# Antibody Changes Against an Archaeal DUF1805 Domain-Containing Protein

## Target and site

The target was a DUF1805 domain-containing protein from Archaea, and the sequence modelled may be one domain of it. DUF stands for "domain of unknown function".

Target sequence: MQIEMIGIQGKKALGVVIELGKAPIVLIRADLGFIMCGFLDISVANNIGETCAKVRGVASLDEILEKKVVEVSEEAMKLGVRQGMSGKEALLRMFR

The binder was an antibody Fv, a heavy-chain variable domain paired with a light-chain one. Residues are numbered sequentially along each chain, not by an antibody scheme.

Starting design: VH: QVQLVQSGAEVKKPGSSVKVSCKASGYTFTDYYIHWVRQAPGQGLEWIGWISPAVGATEYNEKFKGKATITADESTNTAYMELSSLRSEDTAVYYCAREDPEQFFDYWGQGTLVTVSS VL: DIQMTQSPSTLSASVGDRVTITCRSSQSAGDGNNNNWLEWYQQKPGKAPKLLIYKASNLASGVPARFSGSGSGTEFTLTISSLQPDDFATYYCFQLLDGQPTFGQGTKVEVK

Structure prediction before any mutation:
């Protein structure tokens, strides 16, 4: 399990990697929301009002920042997060 | 009343630089991103990049990386765009625009004409 | 990258005419939640663009009801039901899906 603070353009986010059996859980939490690997269920997130976005095919914190967002929760759309952004671009919109 | 007021027209020589300002009023400056968009004479609109005034974070259209530098000053509610190594093809009107998450570019500056004479 | 193509490039019209402008995107502007992230802007000579339509069909505040937007996926339409003198301008479609804002080439509506 890895837990670290990630610096992005002068802001701090919490990065988490949890090893599972086949693929890790990879997540980065900013002030207002988080981006997560393909284990994230956006329909569940929308039902409880979470601010989040999904990036698939990632096994590390660097990959989640580099690869494209494939799904976005309704609350994250209100922050201007959109499908097709990099995880980094999406995360930058989630700071206070 | 939301307003974005840009600096006046500039005439520049090739190889020089220019810094265009965009002063915001009527809203909380740090709550909204500012984008820059250009329009060459007789041409359409082309996106340059954005800045988050609260964070200082930026992203650029790949075409403008190394050409444009976007900054913001919270103390004066002003965004800036600097264009370096000017060439005649940089002649255009440059707009700033505020990003609303729902409606996107809901307010625009009046535009700044930058003319680069060859 | 996304390519946005408007047609026609120029049209001549008279006051009272119904005007239709189309916009084709090389990639879908629709997301998985039935949103179409496509906008229409109006621009008059020497002035900044003005938002008319957002999310394909929603009228921006203060925009006259004669303007309407429709379409989904890759093809969108701006309609002016009865052209007024104030409507002679250039119109741009605009897409913001995939993280990079992209404008169409524009359609100039001019007096006949």
């Amino acid at each position: 399990m890895q837990i670290e603070m990630i610096g992005i353009q002068g802001k701090k986010a919490l990065g988490v990697v949890i090893e599972l059996g086949k693929a890790p859980i990879v997540l980065i939490r900013a002030d207002l929301g988080f981006i997560m690997c393909g284990f994230l269920d956006i329909s569940v997130a929308n039902n409880i009002g979470e601010t989040c976005a999904k990036v698939r095919g990632v096994a590390s914190l660097d990959e989640i920042l580099e690869k494209k967002v494939v799904e976005v929760s309704e609350e994250a759309m209100k922050l201007g997060v959109r499908q097709g952004m990099s995880g980094k671009e999406a995360l930058l919109r989630m700071f206070r | 009343q939301v307003q974005l007021v840009q600096s006046g027209a500039e005439v520049k020589k090739p190889g020089s630089s220019v810094k265009v300002s965009c002063k915001a009023s009527g809203y909380t400056f740090t709550d909204y991103y500012i984008h820059w968009v250009r329009q060459a004479p007789g041409q359409g609109l082309e996106w340059i990049g954005w800045i988050s005034p609260a964070v200082g974070a930026t992203e650029y259209n790949e075409k403008f990386k190394g050409k444009a530098t976007i900054t913001a000053d919270e103390s004066t509610n002003t965004a800036y765009m600097e264009l370096s190594s000017l060439r005649s093809e940089d002649t255009a009107v440059y707009y700033c625009a505020r990003e609303d998450p729902e409606q996107f570019f809901d307010y625009w500056g009046q535009g700044t004409l930058v003319t680069v004479s060859s | 990258d996304i390519q946005m193509t408007q047609s026609p490039s120029t049209l001549s019209a008279s006051v009272g005419d119904r005007v239709t402008i189309t916009c084709r995107s090389s990639q879908s502007a629709g997301d998985g939640n039935n949103n179409n992230w496509l906008e229409w802007y109006q621009q008059k000579p020497g002035k900044a663009p003005k938002l008319l339509i957002y999310k394909a069909s929603n009228l921006a505040s203060g925009v006259p009801a004669r303007f309407s937007g429709s379409g989904s996926g890759t093809e969108f339409t701006l309609t002016i039901s009865s052209l007024q003198p104030d409507d002679f301008a250039t119109y741009y479609c605009f897409q913001l899906l995939d993280g990079q804002p992209t404008f169409g080439q524009g359609t100039k509506v001019e007096v006949k």

All structures and outcomes reported here were computed; nothing was measured in a laboratory.

The site combined helix residues (M77, K78, L79, E89, L92, R93), strand residues (K11, V70, E71, V72) and loop residues (Q9, G80, R82, Q83, G84, F95, R96). It was rich in positive charge, with E71 and E89 as its acidic members.

In the starting model, heavy-chain E99 formed a salt bridge with target R82 and R93, and heavy-chain Y33 also lay against R93. Heavy-chain V55, A57 and P101 rested on target K11, L92 and K78 respectively. Heavy-chain T58 made a backbone hydrogen bond to Q9, while heavy-chain E59 sat close to E89, a residue of like charge. On the light chain, N33 and W37 met target M77, L96 met R82, and D98 paired with K68.

Each round made one change to the best design so far, called the parent. A change was carried forward only if it ranked better than the parent.

## Round 1: heavy-chain F104Y

F104, in CDR-H3, lay against target R82. Changing it to tyrosine kept the aromatic ring and added a hydroxyl group. The variant was predicted to rank worse, so the parent stayed as it was. The model did not settle on a reliable placement for Y104, leaving no new contacts to read. One possible reason is that the added polar group was poorly accommodated beside R82.

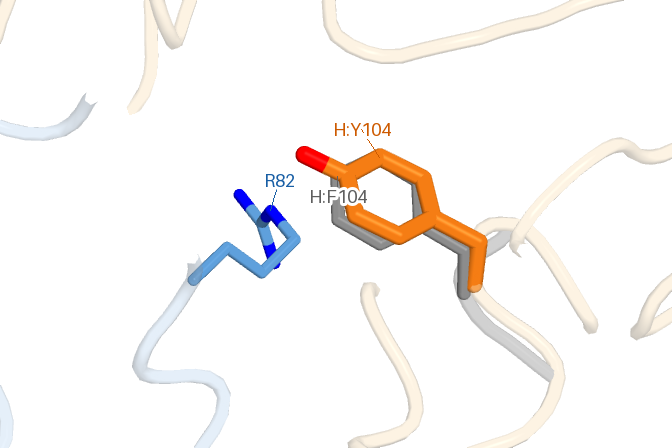
Heavy-chain F104Y laid onto the earlier design's pose, with the old side chain gray, the new one orange and target R82 blue. Throughout, dashed lines are the polar contacts of just the one model drawn; the text follows the consensus of the predictions, so the two can differ.

## Round 2: light-chain G99Y

G99, in CDR-L3, had only slight contact with target G84 and M85. Tyrosine put a large aromatic side chain where there had been none. The predicted ranking fell far below the parent's, and glycine was kept. Y99 had no dependable pose. The likely problem was bulk at a position that had been occupied by the smallest residue.

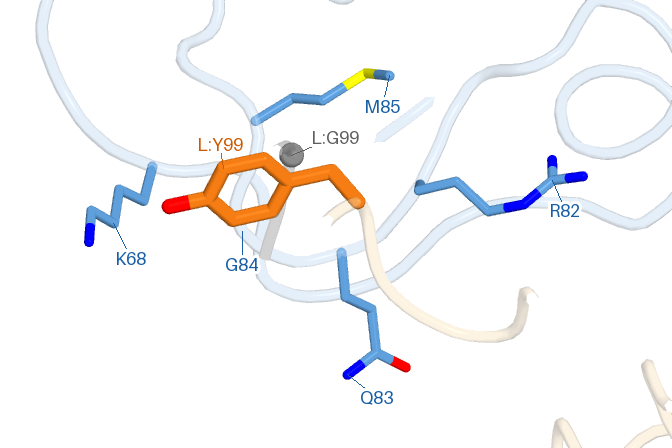
Light-chain G99Y, shown with target K68, R82, Q83, G84 and M85.

## Round 3: heavy-chain V55D

V55, in CDR-H2, made a nonpolar contact with target K11. Aspartate replaced it with a negatively charged side chain. Although an acid near a lysine might look attractive, this variant ranked worse in the predictions and was not carried forward. D55 could not be placed with confidence, so the contacts do not explain the result. A cost of burying the charge is one possibility.

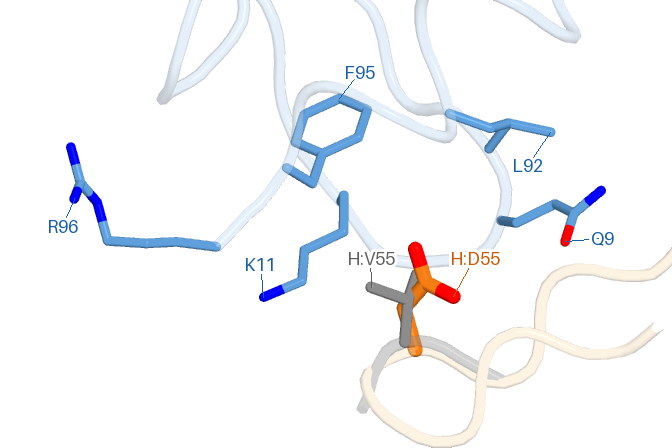
Heavy-chain V55D laid onto the earlier design's pose, with target Q9, K11, L92, F95 and R96.

## Round 4: heavy-chain E99D

E99, in CDR-H3, held the salt bridge with target R82 and R93. Aspartate kept the negative charge on a shorter side chain. The parent was retained, because the change was predicted to rank worse. No trustworthy position emerged for D99. The shorter acid may have reached the two arginines less well.

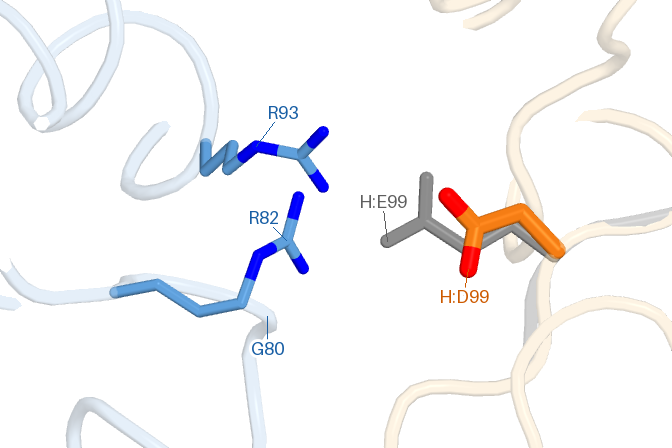
Heavy-chain E99D laid onto the earlier design's pose, with target G80, R82 and R93.

## Round 5: light-chain N35E

N35, in CDR-L1, touched target M77 only lightly. Glutamate was longer and brought a negative charge in place of a neutral amide. In the computed ranking the variant came out far worse, and N35 remained. The placement of E35 was uncertain. A charged group next to a largely nonpolar methionine is a plausible cause.

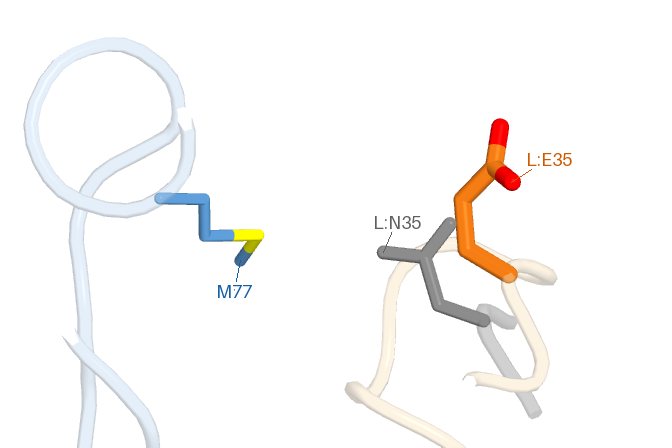
Light-chain N35E laid onto the earlier design's pose, with target M77.

## Round 6: heavy-chain F104M

The second change at F104, still resting on target R82, brought in methionine, which is nonpolar but flexible and not aromatic. It too was predicted to rank worse than the parent, which was left unchanged. M104 was not modelled in a reliable pose. Loss of the flat aromatic ring beside the arginine may have mattered.

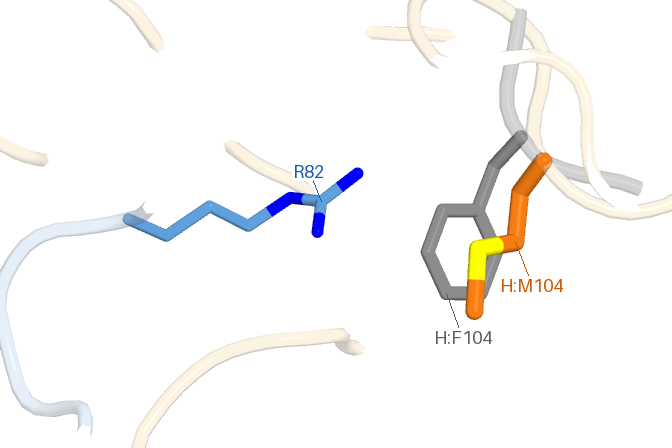
Heavy-chain F104M, shown with target R82.

## Round 7: light-chain G99Q

G99 was still in the parent, lightly touching target G84 and M85. Glutamine offered a polar, uncharged side chain, in contrast to the aromatic one tried earlier. The outcome was again predicted to be far worse, and the change was dropped. Q99 had no well-defined placement. Since tyrosine and glutamine share little except size, added bulk remained the simplest explanation.

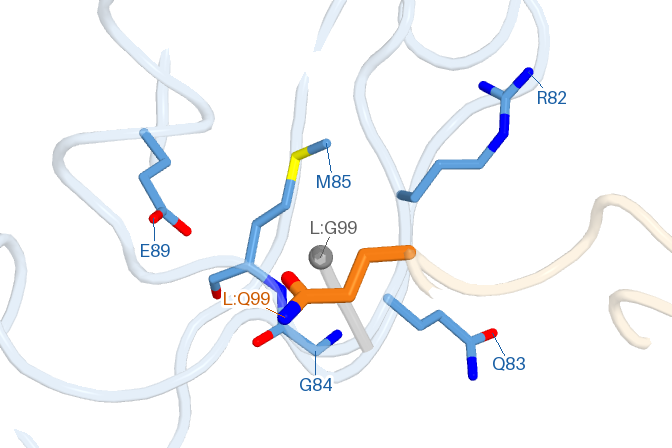
Light-chain G99Q, shown with target R82, Q83, G84, M85 and E89.

## Round 8: heavy-chain V55N

V55 was changed again, this time to asparagine, which is close to aspartate in size but carries no charge. The valine had offered target K11 only a nonpolar contact. This variant was predicted to rank far better and became the new parent.

N55 kept its contact with K11 and gained a backbone hydrogen bond to it, while its side chain hydrogen-bonded to the backbone of target F95 and R96. Elsewhere, the side chain of heavy-chain Y33 gained hydrogen bonds to the backbone of L79 and R93. A neutral, polar side chain probably suited the exposed target backbone here.

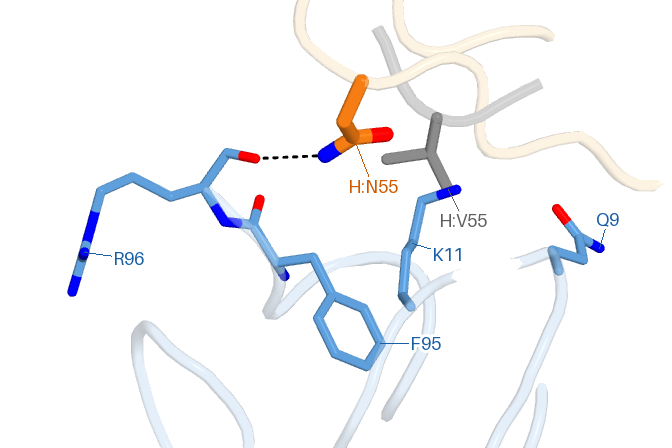
Heavy-chain V55N, shown with target Q9, K11, F95 and R96.

## Round 9: heavy-chain E99R

E99 still bridged target R82 and R93 in the new parent. Arginine reversed its charge from negative to positive. The predictions ranked the variant far worse, and E99 was retained. R99 was given no convincing pose. Repulsion between the new arginine and the two target arginines is the likely reason.

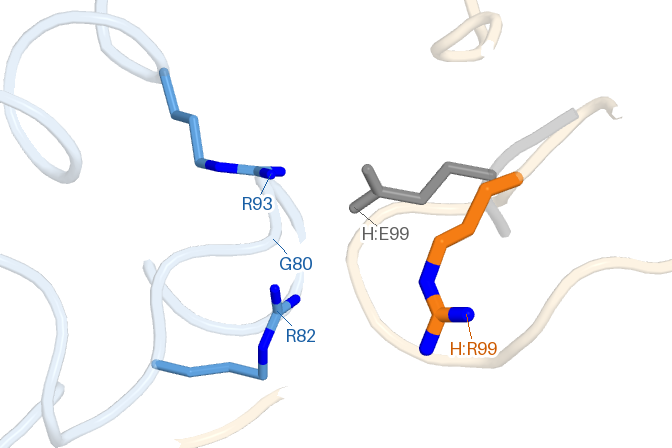
Heavy-chain E99R laid onto the earlier design's pose, with target G80, R82 and R93.

## Round 10: light-chain L96P

L96, in CDR-L3, met target R82 in two ways: through a backbone hydrogen bond and through side-chain packing. Proline is nonpolar as well, but its ring restricts the backbone. The change was computed to rank far worse than the parent and was rejected. P96 lacked a confident placement. The restricted backbone may have been incompatible with the original hydrogen bond.

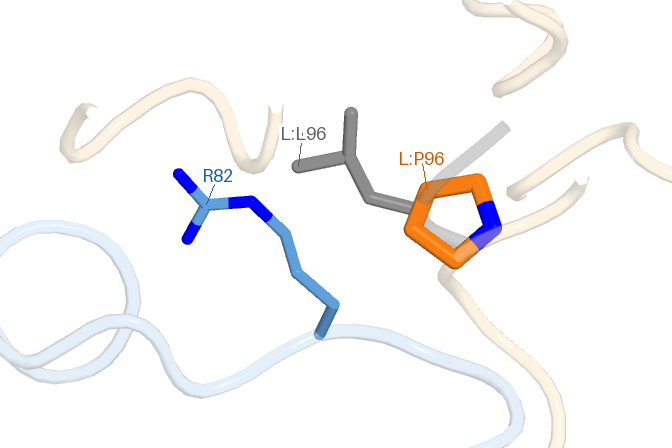
Light-chain L96P, shown with target R82.

## Round 11: light-chain L96Q

At the same position, glutamine replaced the nonpolar leucine side chain with a polar one, putting its contact with target R82 at stake. Here too the predicted ranking was far worse, and leucine stayed. The model gave no firm position for Q96. Loss of leucine's nonpolar surface against the arginine side chain is a reasonable inference.

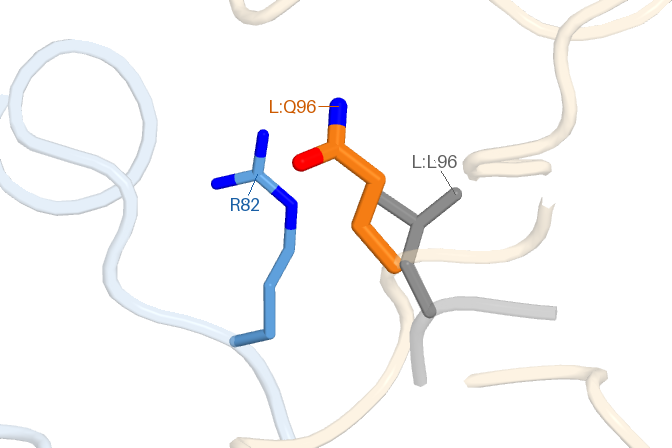
Light-chain L96Q, shown with target R82.

## Round 12: light-chain G32S

G32, in CDR-L1, only grazed target Q83. Serine added a small hydroxyl-bearing side chain. The variant was predicted to rank better and was adopted as the parent. S32 made a backbone hydrogen bond to Q83 and a further hydrogen bond through its side chain. A small polar group likely suited this polar glutamine.

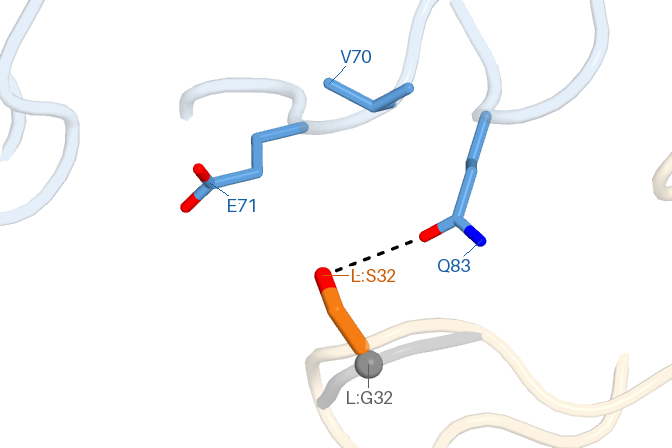
Light-chain G32S, shown with target V70, E71 and Q83.

## Round 13: light-chain L97F

L97, in CDR-L3, lay against target Q83. Phenylalanine kept the position nonpolar but made it larger and aromatic. This change also ranked better in the predictions, so F97 entered the parent. Its modelled contact was lighter than leucine's, however, amounting to a slight touch on Q83 and G84. The contacts therefore do not explain the gain.

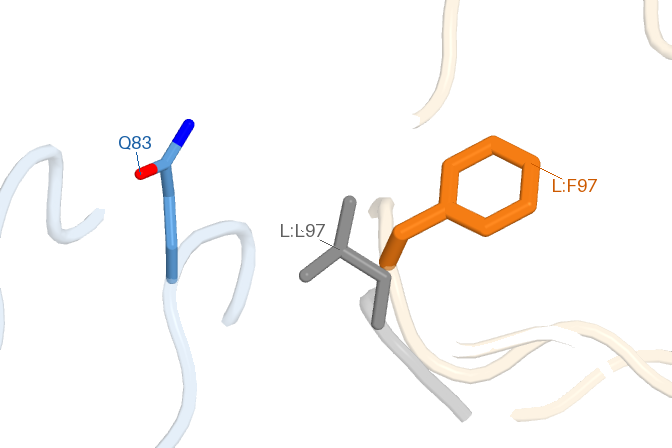
Light-chain L97F, shown with target Q83.

## Round 14: heavy-chain P101S

P101, in CDR-H3, rested on target K78. Serine was smaller, polar and less rigid. The variant was predicted to fall far behind the parent, and proline was kept. S101 did not adopt a reliable modelled pose. Losing proline's nonpolar surface, its rigidity or both could account for the drop.

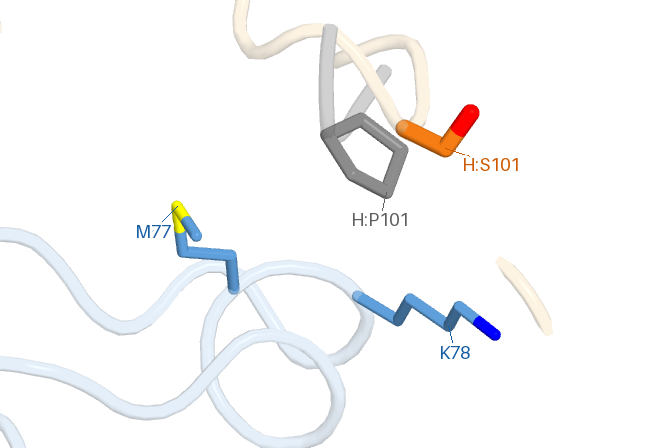
Heavy-chain P101S laid onto the earlier design's pose, with target M77 and K78.

## Round 15: light-chain L96Y

L96 still contacted target R82 through both backbone and side chain. Tyrosine was larger and aromatic, with a hydroxyl group. It ranked worse than the parent by prediction and was not kept.

This time the new contacts were clear. Y96 lay against target M85 and E89 and hydrogen-bonded to E89. Heavy-chain W50 also gained a hydrogen bond to E89, and light-chain N33 gained contact with M77. Against this, heavy-chain E99 lost its salt bridge with R82. Losing interactions at R82 may have outweighed the gains.

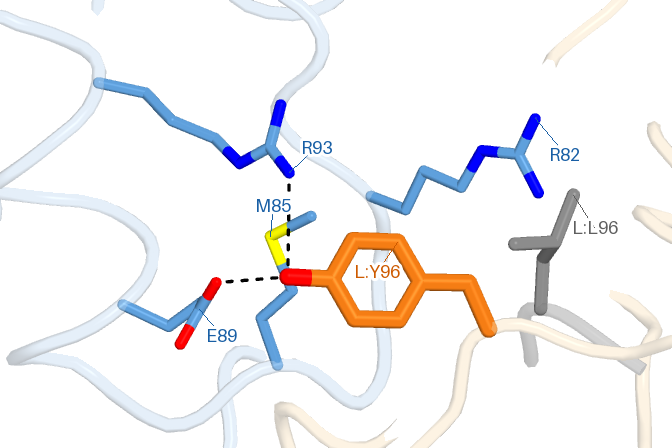
Light-chain L96Y, shown with target R82, M85, E89 and R93.

## Round 16: light-chain D98S

D98, in CDR-L3, had paired with target K68 in the starting model, but in the current parent it made only a slight contact with G84. Serine removed its negative charge. The result was a far worse predicted ranking, and D98 stayed. S98 did hydrogen-bond to K68, while light-chain N33 gained contact with M77 and F97 with Q83. The contacts alone do not explain the loss, though the missing negative charge near K68 may have contributed.

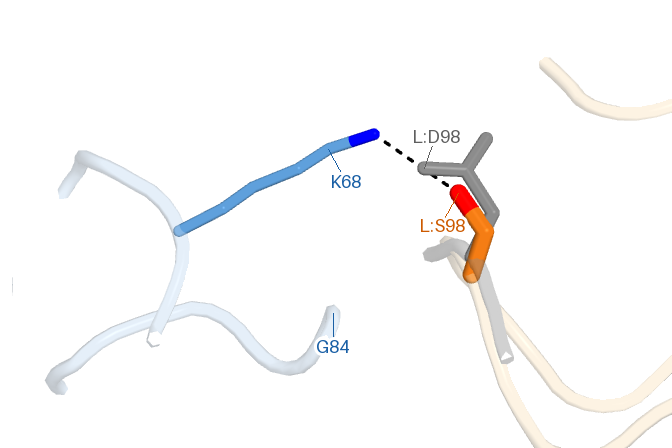
Light-chain D98S, shown with target K68 and G84.

## Round 17: light-chain G30S

G30, in CDR-L1, was only marginally in contact with target Q83. Serine was the same substitution that had been made two positions along, at G32. Here it was predicted to rank worse, and the parent was unchanged. S30 formed no lasting contact with the target, although light-chain F97 came to rest on Q83. The added side chain apparently brought no direct benefit, but the contacts do not show why it ranked lower.

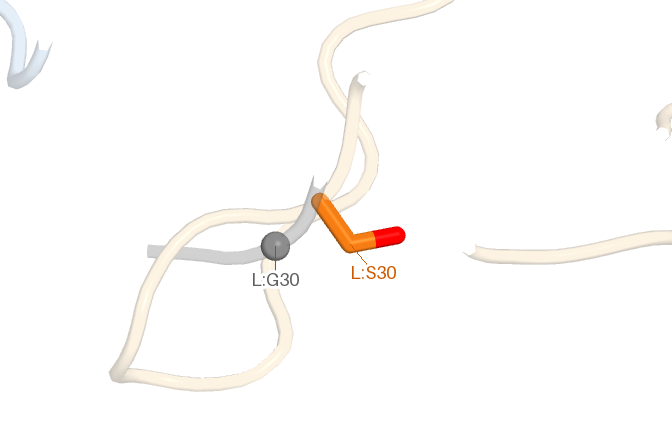
Light-chain G30S, with no target residue close enough to be drawn.

## Round 18: light-chain G99F

G99 now lay lightly near target G84 and E89. Phenylalanine was large and aromatic like tyrosine, but had no hydroxyl group. Its predicted ranking was far worse, and glycine was retained. F99 did find contacts, settling against target M85 and E89, and light-chain F97 gained contact with Q83. Light-chain L96, however, lost its packing against R82. Bulk at position 99 may have displaced that neighboring contact.

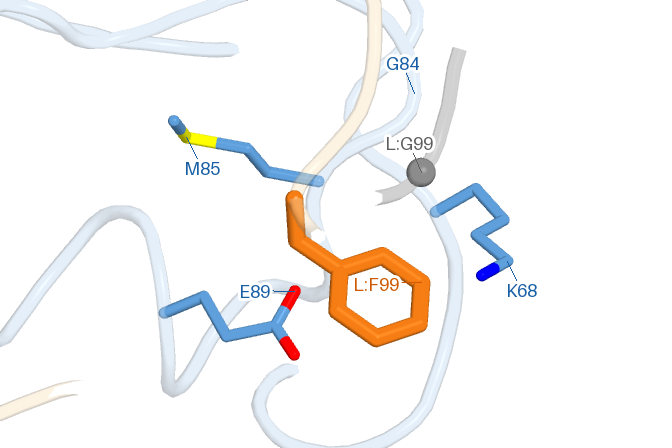
Light-chain G99F, with the old binder laid onto the new pose and target K68, G84, M85 and E89 drawn.

## The best design

The best design carried three changes from the start: heavy-chain V55N, light-chain G32S and light-chain L97F. It was predicted to rank far better than the starting design, with a confidently modelled interface. Whether it binds in reality is unknown.

Final design: VH: QVQLVQSGAEVKKPGSSVKVSCKASGYTFTDYYIHWVRQAPGQGLEWIGWISPANGATEYNEKFKGKATITADESTNTAYMELSSLRSEDTAVYYCAREDPEQFFDYWGQGTLVTVSS VL: DIQMTQSPSTLSASVGDRVTITCRSSQSAGDSNNNNWLEWYQQKPGKAPKLLIYKASNLASGVPARFSGSGSGTEFTLTISSLQPDDFATYYCFQLFDGQPTFGQGTKVEVK

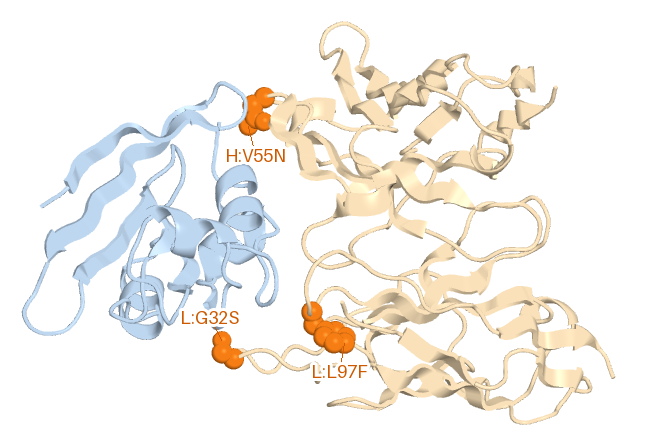
The whole final complex, with the target pale blue, the binder pale orange and the side chains that differ from the start as orange spheres.

## What this target wants from a binder

The predictions favor a negatively charged side chain of glutamate's length at heavy-chain 99, facing target R82 and R93. Shortening it ranked worse, and reversing its charge ranked far worse. A positive charge there is best avoided.

At heavy-chain 55, they favor a neutral, polar asparagine that can engage K11 and the backbone of F95 and R96. Valine and aspartate both ranked below it. Matching a nearby lysine with an acid was not enough.

Elsewhere in CDR-H3, proline was preferred to serine at position 101, beside K78. Phenylalanine was preferred to tyrosine and methionine at position 104, although its contact with R82 was not among those listed for the final interface.

On the light chain, leucine at position 96 was the best of four residues tried beside R82. Position 99 favored glycine over every larger residue tested, whether polar or aromatic, even when the replacement found contacts of its own. Serine helped at position 32, next to Q83, but not at position 30, so small polar additions need to be judged site by site. Asparagine at 35 and aspartate at 98 were also preferred to their single tested replacements. Phenylalanine at 97 ranked above leucine for reasons the contacts leave open.

Other modelled contacts in the final interface came from heavy-chain Y33, W50, T58 and E59, and from light-chain D31, N33 and W37. None of these positions was varied, so their preferences remain untested, including that of E59 beside the like-charged E89. Overall, the predictions favor keeping the acidic contact with the arginines, using neutral polar groups where target backbone is exposed, and avoiding bulk at light-chain 99. More contacts did not always mean a better predicted ranking.